The target is a recombinase zinc beta ribbon domain-containing protein from the Parcubacteria group.

Target sequence: MKLKNDKYKKVRGGYSRLLDIVCQKCGSPICQYQKDGAGNLRRMYVDRIIDPKISLARKDLTCSKGHLLGVKIIYEKEKRPAFRLFVDSVVKKIIKV

Starting minibinder: GKEERKKIAREIKKEVVEVLKEFKNKKLLIRILNRVMDEYIKEGIDLEEANDKFMEEVQNIAEKEGPMSEDEIEERSAKINGIFGKFLN

Every structure and outcome here comes from computation, and none from experiment.

Trial 1 takes the starting design as the parent sequence. Binder E49 grazes target K96, while binder Q59 hydrogen-bonds to target N40, backbone included. Is E49K+Q59L bad news for predicted binding?

Result: Yes, predicted binding suffers badly. K49 brushes target I94, L59 rests against target G39, and binder N60 loses its hydrogen bond to target R42. Leucine's side chain cannot hydrogen-bond, and lysine adds positive charge near a basic surface, so either could be responsible.

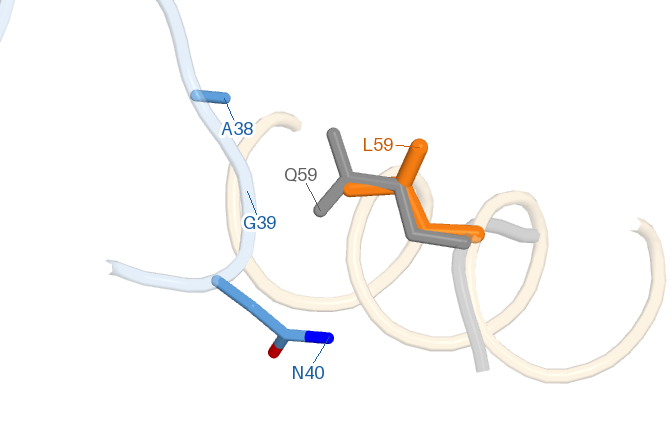
Q59L beside target A38, G39 and N40, with the old side chain gray, the new one orange and target residues blue. In every panel, a dashed line is a polar contact in that particular model; the discussion ignores those that don't recur across predictions.

Trial 2 changes the same glutamine and binder A78, which lies against target R12. Might Q59E+A78E be expected to bind more poorly?

Result: Yes, much poorer binding is expected. The new glutamates form salt bridges with target R42 and R12 respectively, but binder D46 and E48 both lose theirs with target K96. The distant losses may outweigh the local gains.

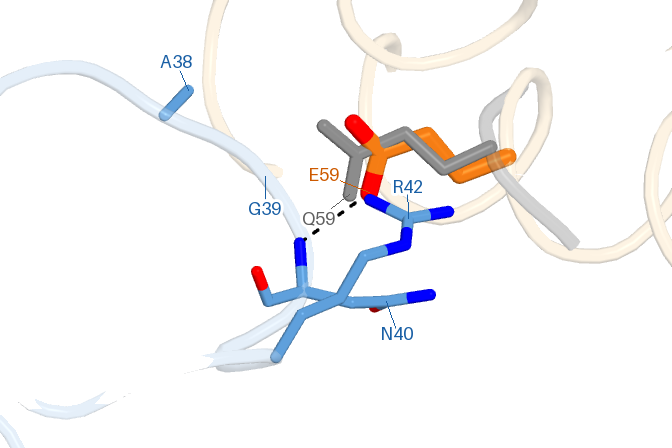
Q59E beside target G39, N40 and R42.

Binder N51 hydrogen-bonds to target Y15, and binder D52 forms salt bridges with target R17 and K92. In trial 3, is N51F+D52L predicted to bind better than the parent sequence?

Result: No, it is modelled as a poorer binder. Both new side chains contact target Y15 and A38, but this nonpolar packing probably cannot replace the lost polar bonds.

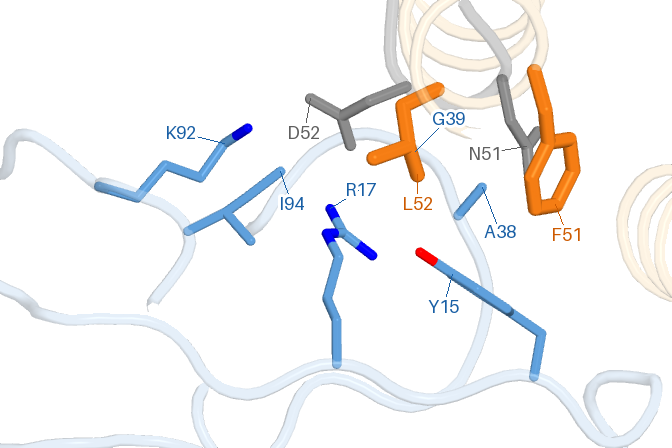
N51F+D52L among target Y15, R17, A38 and K92.

Binder N60 hydrogen-bonds to target N40 and R42, while binder G85 just reaches target Y15. Would trial 4, N60W+G85Y, give a stronger or a weaker candidate?

Result: Weaker, the prediction suggests. Y85 settles against target G14 and Y15, but W60 only skims target N40. Losing the asparagine's hydrogen bonds may cost more than the tyrosine adds.

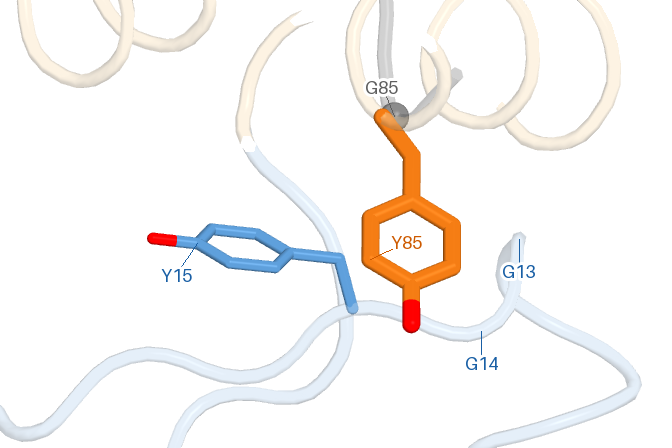
G85Y beside target G13, G14 and Y15.

Binder E48 lies against target R17 and I94 and pairs with K96, while binder E74 pairs with target R43. Does trial 5, E48W+E74R, spell trouble for predicted binding?

Result: Yes, predicted binding suffers. W48 spreads across target Y15, R17, A38 and I94, and R74 hydrogen-bonds to target Y75. However, both original salt bridges vanish, and R74 sits near target R12, where repulsion is likely.

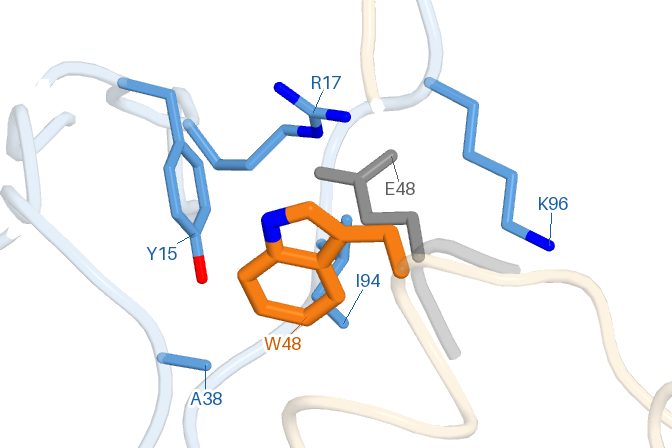
E48W among target Y15, R17, I94 and K96.

Trial 6 alters binder E49, on the fringe of target K96, and binder E63, which pairs with target R42. Should we expect E49S+E63D to bind less well?

Result: Yes, poorer binding is expected. S49 makes no lasting contact, D63 keeps the salt bridge, and binder N60 loses its bond to target R42. These small shifts do not clearly explain the decline.

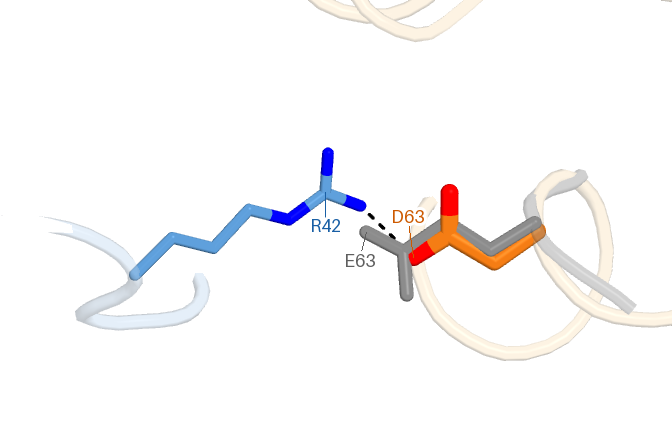
E63D beside target R42.

Trial 7 changes the peripheral binder E49 together with N51, which hydrogen-bonds to target Y15 and touches A38. Is E49I+N51Q a better predicted binder than the parent sequence?

Result: Yes, it is predicted to be better, and it becomes the parent sequence. I49 only brushes target I94, while Q51 keeps the contact with target A38 and now hydrogen-bonds to R17. Glutamine's extra carbon may place its amide more favorably, though neither substitution is tested alone.

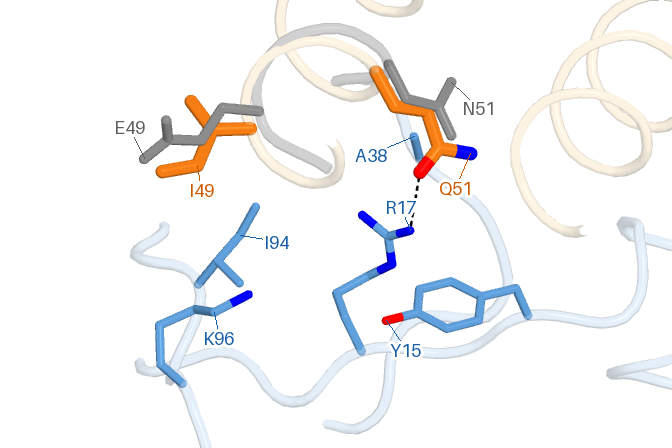
E49I+N51Q among target Y15, R17, A38 and I94.

Binder D52 bridges target R17 and K92, and binder N60 bonds to target N40 and R42. Would trial 8, D52N+N60T, make the candidate stronger or weaker?

Result: Weaker, by prediction. N52 retains a hydrogen bond to the backbone of target G39, and T60 one to target N40, but the links to target R17, K92 and R42 are gone. Asparagine is nearly aspartate's shape, which hints that charge matters at 52.

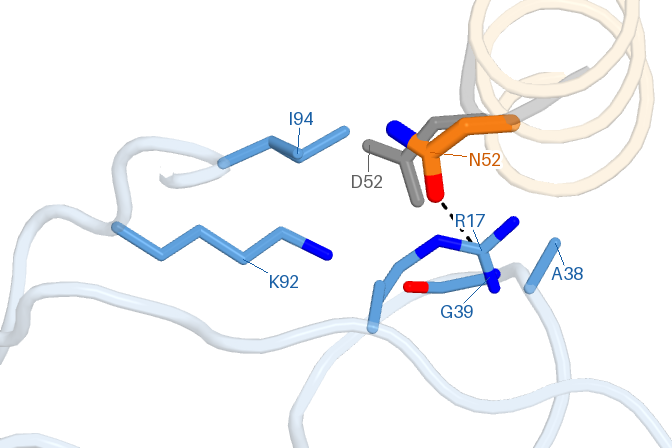
D52N among target R17, G39 and K92.

Binder E48 now contacts target Y15, R17, I94 and K96, while binder G82 grazes target G13. Is trial 9, E48T+G82D, bad news for modelled binding?

Result: Yes, modelled binding falls sharply. T48 reaches only target Y15, and D82 scarcely meets target K10 and G13. Binder D46 and D52 also lose their bridges to target K96 and K92 respectively, suggesting that this whole patch loosens.

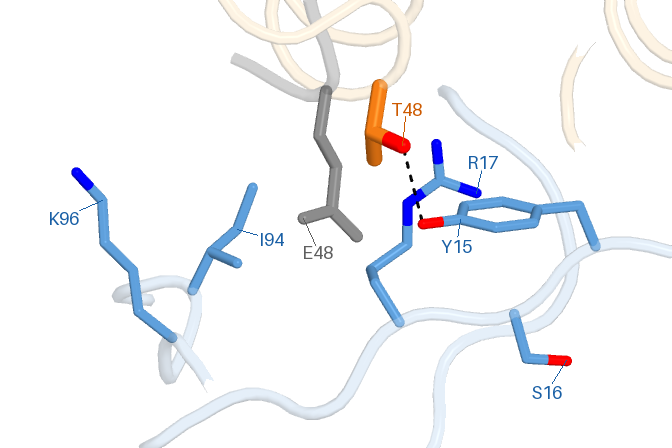
E48T among target Y15, R17, I94 and K96.

Trial 10 revisits binder D52, between target R17 and K92, and binder E63, the partner of target R42. Might D52K+E63D be expected to bind more poorly?

Result: Yes, far poorer binding is expected, and no reliable arrangement of the complex emerges. A lysine between two positive groups is the likeliest cause, although E63D may contribute.

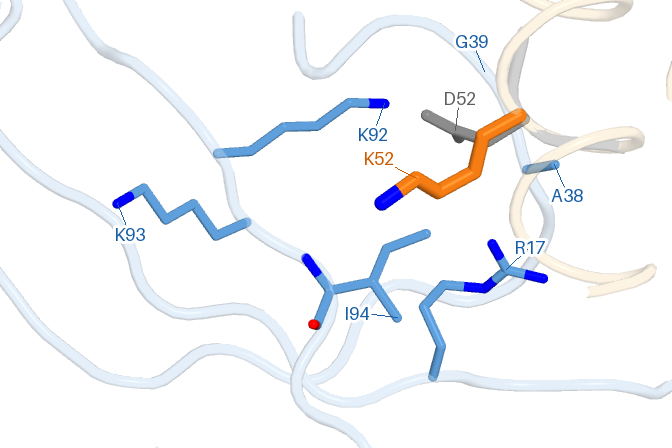
D52K laid onto the parent sequence's pose, near target R17, K92 and I94.

Binder N81 nestles against target G37 and A38, hydrogen-bonding to the latter's backbone, while binder E63 pairs with target R42. Does trial 11, E63R+N81H, improve on the parent sequence?

Result: No, it is predicted to bind far worse, with a placement too uncertain to read contacts from. Arginine may repel target R42, and histidine's ring may fit poorly against the target backbone.

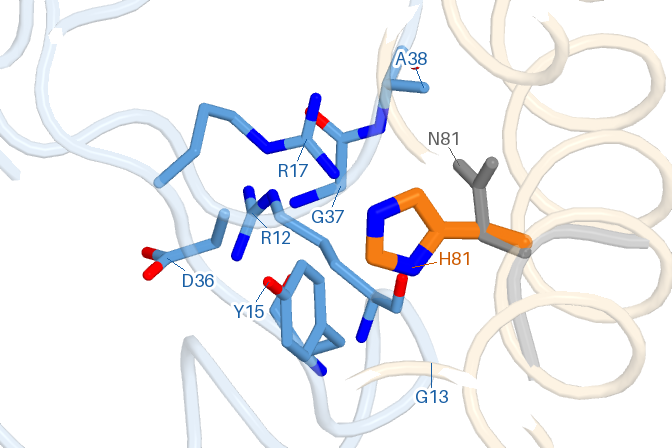
N81H laid onto the parent sequence's pose, near target R12, G37 and A38.

Binder M55 rests on target A38, and binder L88 on target Y15. Would trial 12, M55L+L88A, yield a stronger or a weaker candidate?

Result: Much weaker, according to the prediction. Both residues keep their partners, so the contacts do not explain the drop. Alanine may cover less of the tyrosine, or branched leucine may fit less snugly than flexible methionine.

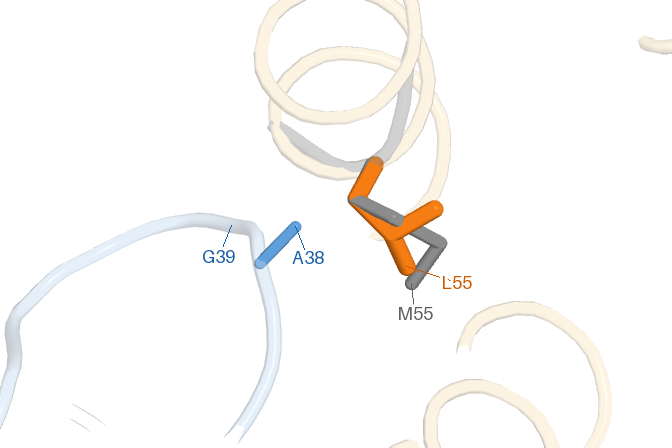
M55L beside target A38 and G39.

Binder E56 lies along target G39 and N40 and pairs with K92, while binder E74 engages target R43 and Y75. Does trial 13, E56D+E74R, hurt predicted binding?

Result: Yes, predicted binding suffers greatly. D56 still pairs with target K92. R74 finds a salt bridge with target E78 but sits close to target R12 and R43, again suggesting repulsion.

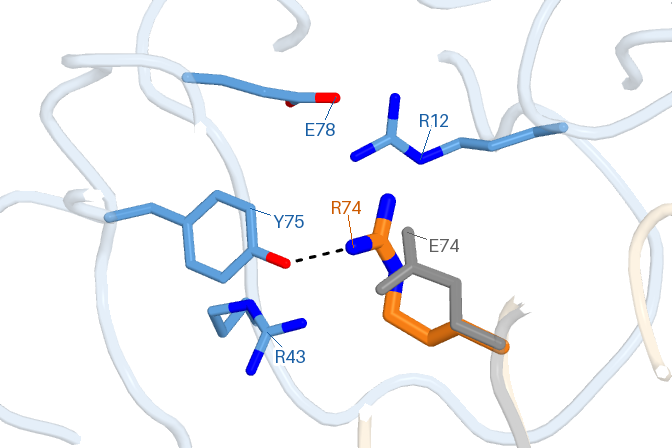
E74R among target R12, R43, Y75 and E78.

Trial 14 replaces binder E63, paired with target R42, and binder A78, resting on target R12. Would you expect poorer binding from E63N+A78L?

Result: Yes, poorer binding is expected. N63 hardly reaches target R42, and L78 stays on target R12. Binder E70 abandons target R43 for R42, an exchange that may be costly.

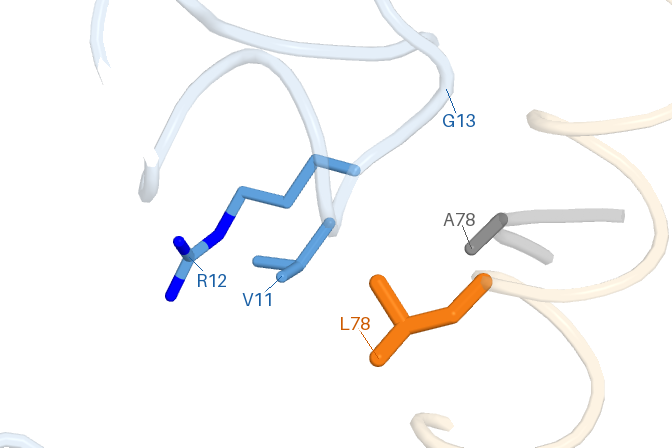
A78L beside target V11, R12 and G13.

Trial 15 again changes binder E63, the partner of target R42, along with binder G82, at the edge of target G13. Is E63Q+G82T a better predicted binder than the parent sequence?

Result: No, they are predicted to be on par, so the parent sequence stays. Q63 and T82 only graze those same neighbors. Binder E70 picks up target R42 without releasing R43, which may make up for the lost salt bridge.

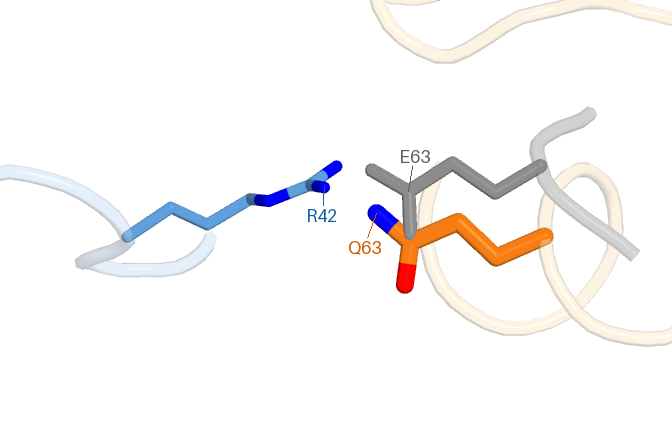
E63Q beside target R42.

Binder Q51 hydrogen-bonds to target R17, and binder Q59 to the backbone of target N40. Is trial 16, Q51L+Q59E, a stronger candidate or a weaker one?

Result: Far weaker, as modelled. L51 touches target Y15 and A38 but cannot bond to R17. As in trial 2, E59 gains target R42 while binder D46 loses target K96, so the added charge may tug the helix out of position.

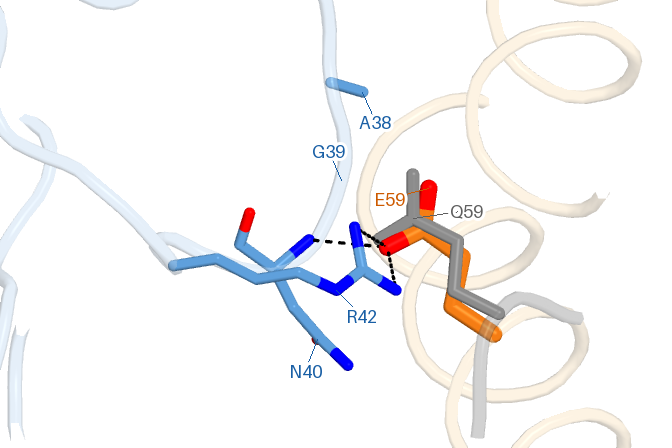
Q59E beside target A38, G39, N40 and R42.

Binder D46 pairs with target K96, while binder E74 pairs with target R43 and hydrogen-bonds to Y75. Is trial 17, D46E+E74D, bad news for predicted binding?

Result: No, good news: predicted binding rises, and both substitutions are kept. Each acid retains its salt bridge, although a few contacts disappear, including the bond to target Y75. The new lengths may suit the distances better, but the contacts alone do not explain the gain.

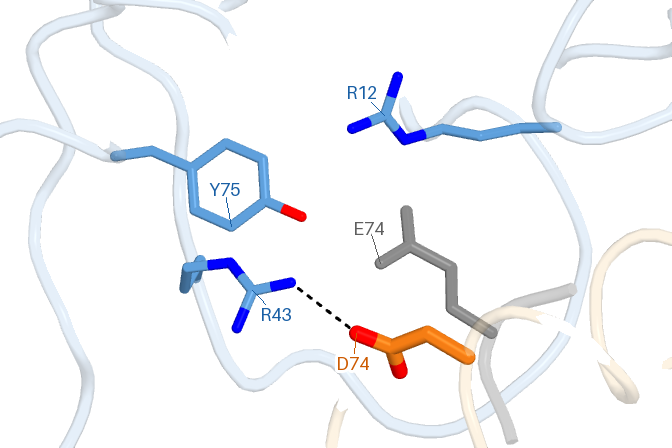
E74D among target R12, R43 and Y75.

The best design overall carries D46E+E49I+N51Q+E74D. Its interface is modelled with confidence, and it is predicted to bind far better than the start.

Final sequence: GKEERKKIAREIKKEVVEVLKEFKNKKLLIRILNRVMDEYIKEGIELEIAQDKFMEEVQNIAEKEGPMSEDEIDERSAKINGIFGKFLN

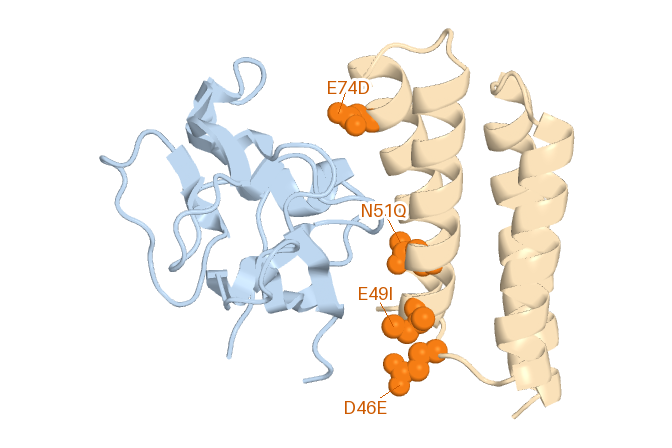
The final complex, with the target pale blue, the binder pale orange and side chains that differ from the start as orange spheres.

So what does this target want? The predictions favor acids placed to meet its basic side chains. Binder E46 meets target K96, D52 meets R17 and K92, and E56 also meets K92. On the binder's next helix, E70 meets target R43 and R84, D71 meets K77, and D74 meets R43. Binder E63 pairs with target R42, though glutamine is tolerated there alongside G82T.

The predictions also favor amides at binder positions 51, 59, 60 and 81, which hydrogen-bond to target R17 and the loop from A38 to R42. The preferred design keeps nonpolar M55 and L88 against target A38 and Y15, with isoleucine at the peripheral position 49.

Because substitutions come in pairs, individual blame is uncertain. Still, the predictions argue against positive charge at binder 52, 63 or 74, against trading polar bonds for hydrophobic bulk, and against adding acids at 59, 78 or 82. They favor keeping the chemistry of the existing polar contacts and adjusting their reach by a single carbon, with the direction tested at each position.